# Designing a minibinder against the F-box protein At1g70590

The target is the F-box protein At1g70590 from Pentapetalae, possibly just one domain of it.

Target sequence: MLFLKWGKRFKHGRGGVKANVDKALDSFLKGAALGSTLAMVDAGLLYWELGNQDEAIVLYLKAAELGDPSGQCNLGISYLQGSPF

The starting binder is a helical miniprotein of 93 residues: DGFTAKEFKQYRKVLKTERKQTKKLAKANGIKNPERLWLMLKLFNVYVKKQKPIPVSLFNAGIAKLAKATGKPESTIARIVRNQIRKAKRELQ

Backbone model:
């Protein structure tokens, strides 16, 4: 079960699939449910791009609490560059 | 340790309560941007809960950003933030 890989394929339209944001998000969230902090961060990045900044921050926070450096970095970027309005 | 849809929803509720508490802190200190204060405190708390020092460059950048956004002196912002860090450390014990 390579939910992270499939999420990226759906996000970018690779491997004979058309790009599909909803399928990408679903794949990343399934990876997150199985404990993948990389999938949490990728779901968060996709939520951020969609304008769902609160959801993105929740996922970054969870990944950061689990020790993921990308979660910590994206949380910091969200604070320093973006503003949760 | 997974992060299911049910856990996501519950965690969001916890964070919402915490944001309300931070709004009261911001109001008491004349800080106009409670959401930015909350996010900065959450960012720093990741280090506090792991009993790791907050990197100096991150601390300084965070304080400067909020001071600029609020028009408050950096020393004022730093004092508020250090008090909250101290409180968080006591709660770990």
């Amino acid at each position: 079960m390579l939910f992270l890989k499939w999420g990226k394929r759906f996000k970018h339209g690779r491997g004979g699939v058309k790009a599909n944001v909803d399928k990408a998000l679903d794949s990343f969230l399934k990876g997150a449910a199985l404990g993948s902090t990389l999938a949490m961060v990728d779901a968060g990045l996709l939520y951020w791009e969609l304008g769902n900044q609160d959801e993105a921050i929740v996922l970054y926070l969870k990944a950061a609490e689990l020790g993921d450096p990308s979660g910590q970095c994206n949380l910091g970027i969200s604070y320093l560059q973006g503003s949760p309005f | 340790d997974g992060f299911t849809a049910k856990e996501f929803k519950q965690y969001r509720k916890v964070l919402k309560t915490e944001r309300k508490q931070t709004k009261k802190l911001a109001k008491a200190n004349g800080i106009k941007n409670p959401e930015r204060l909350w996010l900065m405190l959450k960012l720093f708390n990741v280090y506090v809960k792991k009993q790791k020092p907050i990197p100096v460059s991150l601390f300084n950048a965070g304080i400067a950003k909020l001071a600029k956004a609020t028009g408050k002196p950096e020393s004022t912002i730093a004092r508020i933030v250090r008090n909250q860090i101290r409180k968080a450390k006591r709660e770990l014990q």

The site is mostly helical. The binder's N-terminal loop and first helix lie along target residues E55, V58, L59, L61 and E65, while its second and third helices reach toward target L75, Y79 and L80. All structures and binding outcomes here are model predictions, not assay measurements.

Each mutant is built on, and compared with, the best design so far. Changes always refer to binder residues.

## 1. G2E, L39F, V46L

With G2E, L39F and V46L, predicted affinity falls. Binder L39 in helix 2 sits among target I57, L75, S78, Y79 and P84. Phenylalanine keeps only I57 and picks up L80, while binder L46 trades target Q72 for E65. The pose shifts and binder R36 loses its hydrogen bond to the target Y79 backbone, possibly because the larger side chains reseat the helix.

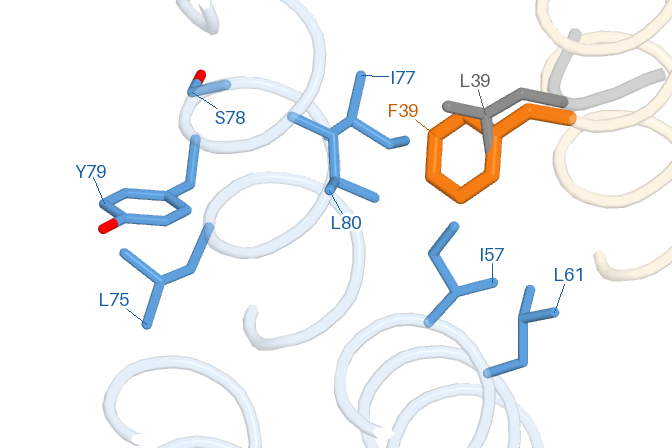
L39F near target I57, L75, Y79 and L80, with the old side chain gray, the new one orange and target residues blue. In every panel, a dashed line is a polar contact in that particular model; some don't hold up in repeat predictions, and the text doesn't count them.

## 2. R19P, M40G, L66A

The combination R19P, M40G and L66A is strongly disfavored by the calculation, which finds no reliable pose. The changes remove binder R19's salt bridge to target D54 and binder M40's packing against target Y79. Proline and glycine also tend to destabilize helices, so the fold itself may suffer.

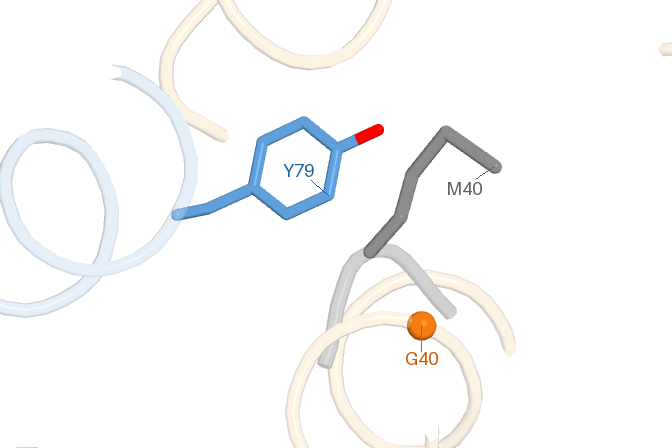
M40G laid onto the earlier design's pose, beside target Y79.

## 3. G2W, F8R, G62S

G2W, F8R and G62S make predicted affinity much lower, and the model cannot place the binder with confidence. Binder F8 in helix 1 normally covers target V58 and L59, a greasy surface that would suit arginine poorly. The other two changes replace glycines near the target and could also contribute.

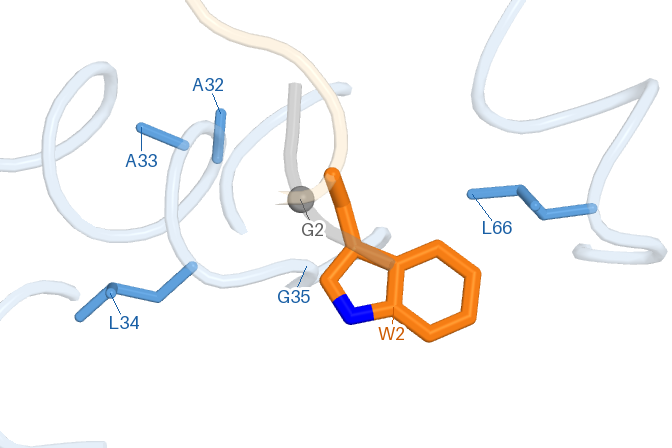
G2W near target A32, A33, L34 and G35.

## 4. L15N, L39I, A61G

For L15N, L39I and A61G, predicted affinity drops sharply, with no dependable complex. Polar asparagine replaces a leucine that rests on target V58 and L61, plausibly a costly swap. Isoleucine alters the shape presented to target I57 and Y79, and glycine may loosen helix 3.

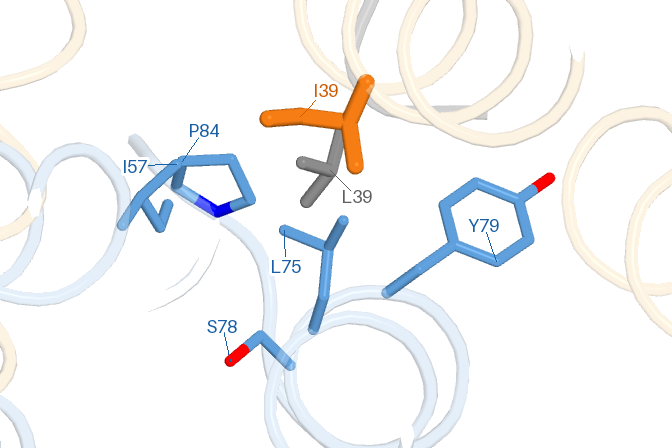
L39I laid onto the earlier design's pose, among target I57, L75, Y79 and P84.

## 5. D1S, R12K

Together, D1S and R12K give a higher predicted affinity, and both are carried forward. In helix 1, lysine preserves arginine's salt bridge to target E55 and its packing on V58. Serine removes a negative charge from the binder's tip but only grazes the target. Elsewhere, binder L66 gains a backbone hydrogen bond to target Y79 and binder W38 leaves target L61. These small differences do not clearly explain the gain.

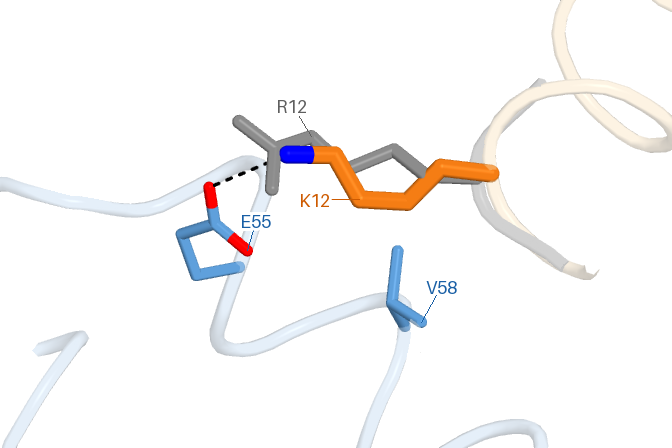
R12K beside target E55 and V58.

## 6. R19V, V46I, K50R

The mutant with R19V, V46I and K50R is favored by the calculation and becomes the best design so far. In helix 2, isoleucine reaches target L61 and Q72 where valine touched A64, so the extra carbon may fill the space better. Binder R50 keeps the hydrogen bond to the target E65 backbone. Position 19 by now rests on target F85, and valine offers that ring a nonpolar partner.

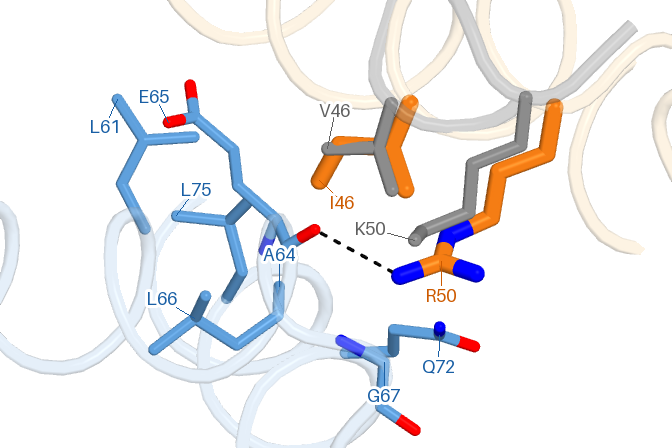
K50R and V46I near target L61, A64, E65 and Q72.

## 7. T4S, W38F, R50N

Predicted affinity is lower with T4S, W38F and R50N. Both helix 2 changes shorten the side chain: phenylalanine loses tryptophan's contact with target F85, and asparagine loses arginine's hydrogen bond to the target E65 backbone. Lost reach is a likely explanation, since position 4 only brushes target A33 either way.

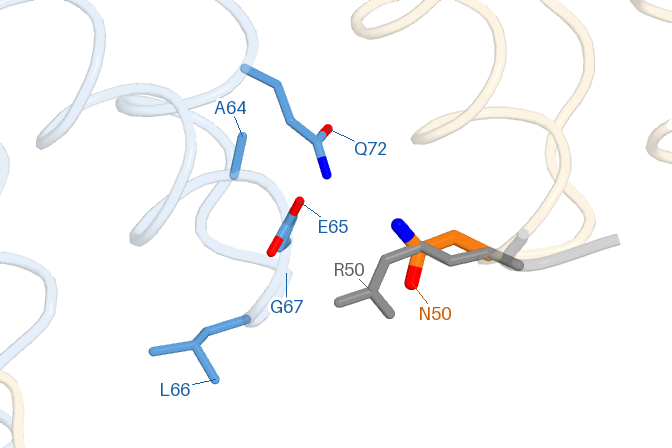
R50N near target A64, E65 and Q72.

## 8. S1A, K42E

S1A with K42E causes a steep fall in predicted affinity. Binder K42 in helix 2 lies against target L61. Glutamate gives up that contact and puts a negative charge close to target E65. Repulsion is the natural suspect, as residue 1 has little contact before or after.

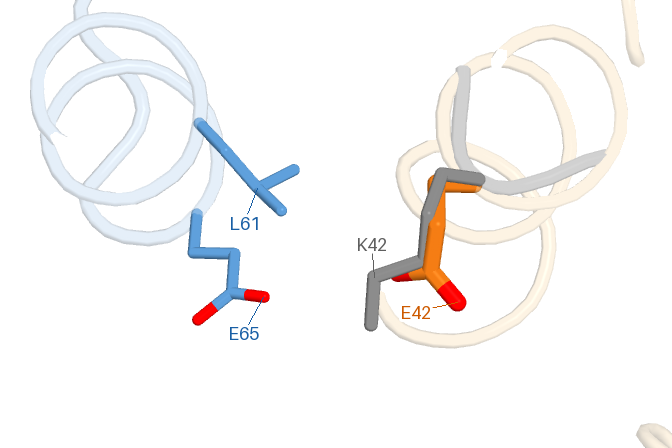
K42E beside target L61 and E65.

## 9. E35D, Y47H

Making E35D and Y47H leaves predicted affinity far lower. Aspartate still meets target F85, histidine loses tyrosine's light touch on target Q72, and binder R50 lets go of the target E65 backbone. That seems little for so large a drop. Both new residues are poorer helix formers, which might matter in helix 2.

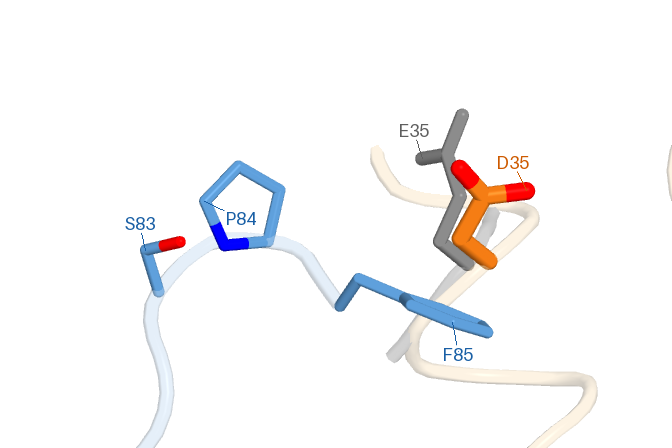
E35D beside target S83, P84 and F85.

## 10. A61K, G62L, L66M

After A61K, G62L and L66M, all in helix 3, predicted affinity is about the same, so none is kept. The lysine now touches target L80, and leucine adds packing on target Y79 while retaining the backbone hydrogen bond. However, position 66 loses its own bond to that tyrosine, binder R36 loses one to target G82, and binder L39 leaves target L75. Gains and losses may cancel.

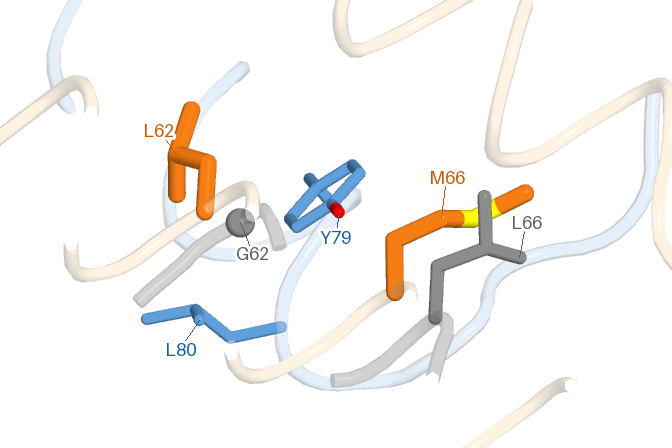
G62L and L66M beside target Y79 and L80.

## 11. F3V, V19I, N33R

The calculation heavily disfavors the set F3V, V19I and N33R. From the N-terminal loop, binder F3 spans target M40, V58, L59 and K62. Valine still bonds to the target A32 backbone but misses V58 and L59, apparently too small to cover the patch. Binder I19 and W38 also lose target F85, which the new arginine only skims.

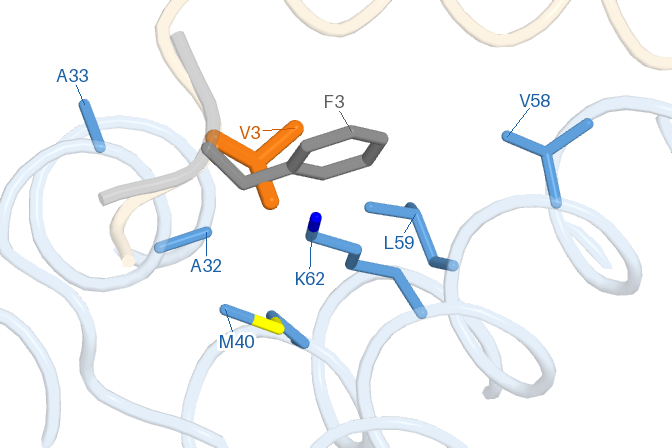
F3V among target A32, M40, V58, L59 and K62.

## 12. F3V, K42D, L66M

Predicted affinity plunges with F3V, K42D and L66M, and no trustworthy pose emerges. The mutant combines a small side chain at position 3 with an acid at position 42, near target E65. Both features appeared in earlier large losses, though their shares here cannot be separated.

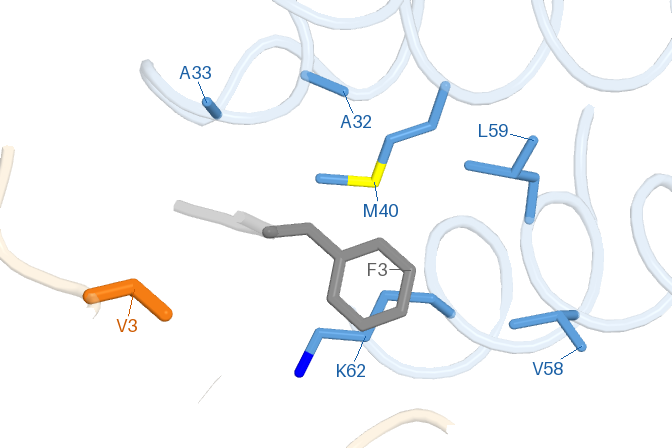
F3V laid onto the earlier design's pose, near target M40, V58, L59 and K62.

## 13. G2A, F3W, G62N

G2A, F3W and G62N send predicted affinity far down, leaving the binder's placement uncertain. Tryptophan is aromatic but may be too bulky for phenylalanine's place between target M40 and L59. The loop also loses a flexible glycine, and a polar side chain arrives beside target Y79, so size is only one candidate.

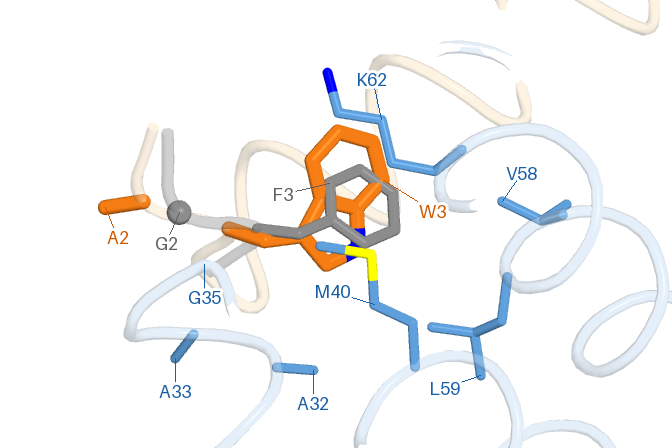
F3W and G2A near target A32, M40, V58 and L59.

## 14. F3I, L39Q

With the pair F3I and L39Q, predicted affinity is much lower. Like valine, isoleucine fails to reach target V58 and L59. Glutamine forms a hydrogen bond to target S78 but gives up leucine's packing on I57 and L75. The polar contact seems poor compensation for the hydrophobic coverage lost at both positions.

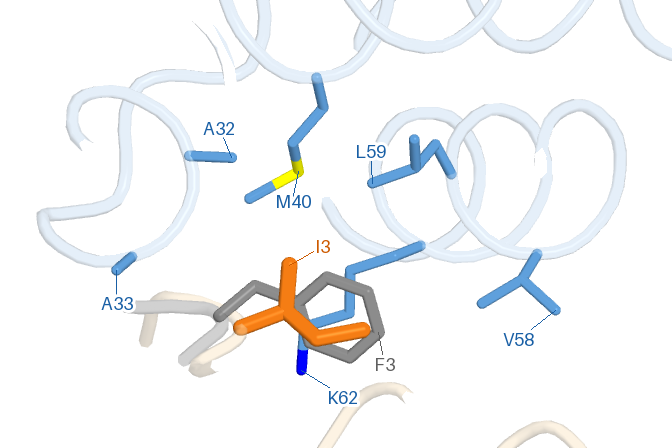
F3I among target A32, M40, V58, L59 and K62.

## 15. E35R, K42E

Swapping charges through E35R and K42E is strongly disfavored by the calculation, and no convincing pose remains. Arginine replaces a glutamate that lies against target F85, with unknown effect. Position 42 is again acidic, consistent with repulsion from target E65.

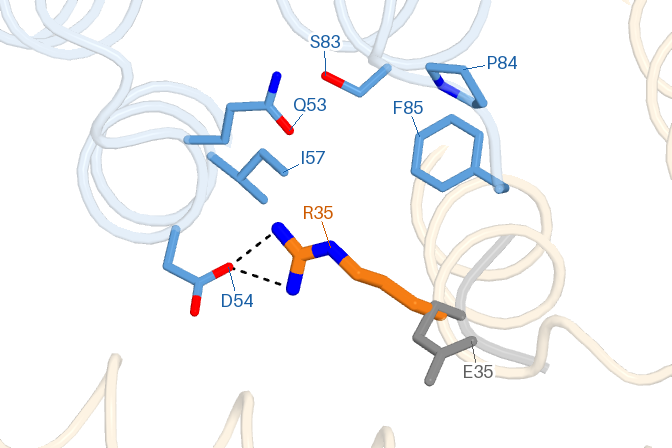
E35R near target D54, I57, P84 and F85.

## 16. F3L, E35L, L39F

When F3L, E35L and L39F are combined, predicted affinity falls. Leucine at position 3 keeps the backbone bond to target A32 and the contact with K62, but loses M40, V58 and L59. Binder L35 and F39 both touch target F85, while binder R36 loses target Y79 and G82. Extra hydrophobic bulk in helix 2 apparently does not offset these losses.

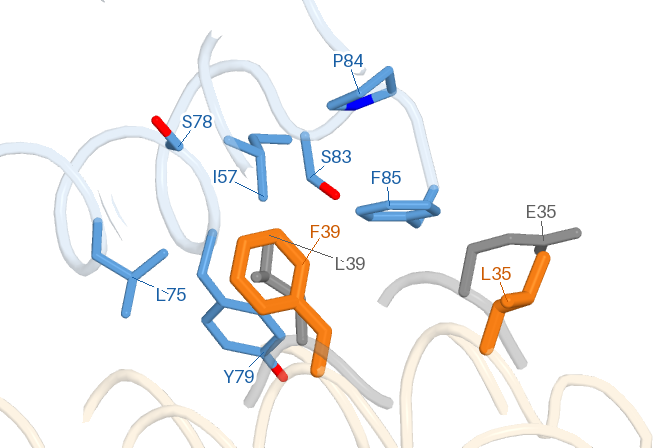
L39F and E35L near target I57, L75, Y79 and F85.

## 17. F8L, L43F

F8L plus L43F lowers predicted affinity. Leucine at position 8 still covers target V58 and L59 but no longer reaches E55. Phenylalanine at position 43 adds target Q72 to its contacts with L75 and G76, while binder E35 leaves target F85. The contacts do not settle which change is responsible.

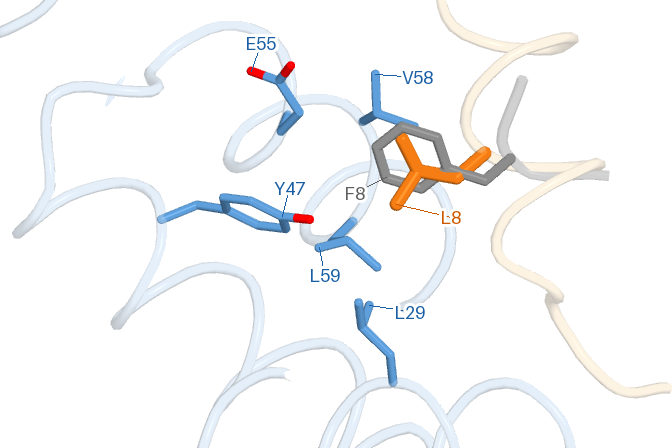
F8L near target E55, V58 and L59.

## 18. L43I, A61K, G62L

Predicted affinity rises with L43I, A61K and G62L, and all three are kept. Isoleucine holds on to target L75 and trades G76 for Y79. Binder K61 touches target L80, and binder L62 lies against both Y79 and L80 with its backbone hydrogen bond intact. Enclosing these large target side chains plausibly helps. Mutant 10 had the same two helix 3 changes without a gain, so their benefit may depend on adding L43I or omitting L66M.

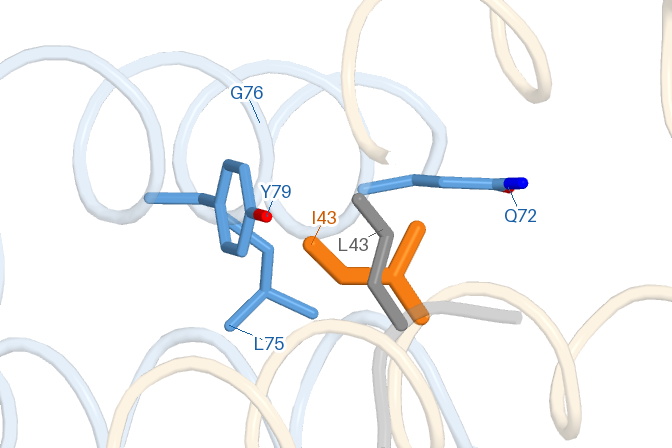
L43I among target Q72, L75, G76 and Y79.

## 19. S1Q, F8R, L62V

Under S1Q, F8R and L62V, predicted affinity falls a long way. Arginine loses phenylalanine's contacts with target E55 and V58, touching L29 and L59 instead. Binder L15 and V19 also come off target F85, suggesting that helix 1 sits less well. Valine at position 62 no longer reaches target L80, while residue 1 remains peripheral.

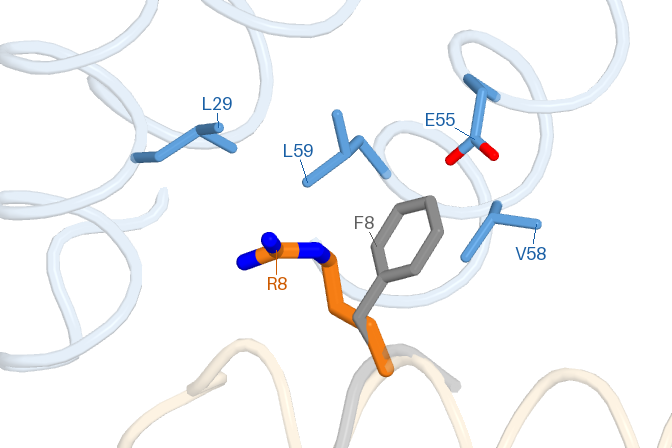
F8R near target L29, E55, V58 and L59.

## The final design

Mutant 18 is the best overall, with a confidently modelled interface and a predicted affinity far above the starting binder's. It carries D1S, R12K, R19V, L43I, V46I, K50R, A61K and G62L.

Final sequence: SGFTAKEFKQYKKVLKTEVKQTKKLAKANGIKNPERLWLMLKIFNIYVKRQKPIPVSLFNKLIAKLAKATGKPESTIARIVRNQIRKAKRELQ

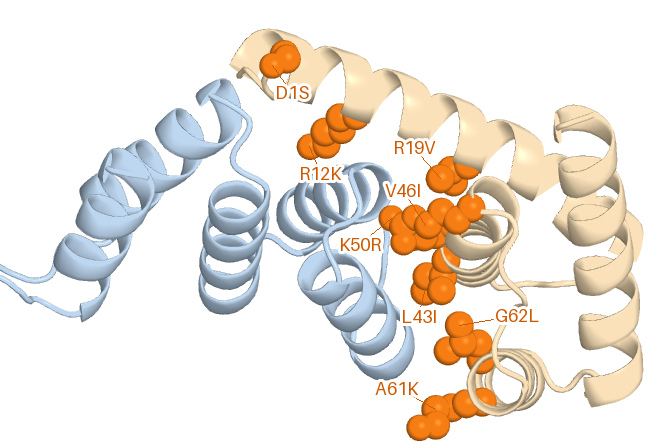
The final complex, with the target pale blue, the binder pale orange and side chains that differ from the start as orange spheres.

## What this target wants from a binder

Every mutant combined several changes, so these preferences are inferences.

The predictions favor nonpolar coverage of target M40, V58, L59 and L61, supplied by binder F3, F8 and L15. Every mutant replacing either phenylalanine fared worse, and aliphatic residues at position 3 consistently missed V58 and L59.

Around target I57, L75, Y79 and L80, they favor aliphatic side chains: binder L39, M40, I43 and L62, with I46 further along helix 2. Target F85 is covered by binder L15, V19, E35 and W38.

At the polar edges, they favor long, basic residues. In the final model, binder K12 pairs with target E55 and binder K42 with target E65, which also accepts a hydrogen bond from binder Y11. Binder R36, R50 and K65 donate hydrogen bonds to the target backbone.

The predictions argue against an acid at binder position 42, charged or polar replacements at 8, 15 or 39, shorter side chains at 38 and 50, and proline or glycine introduced into the helices.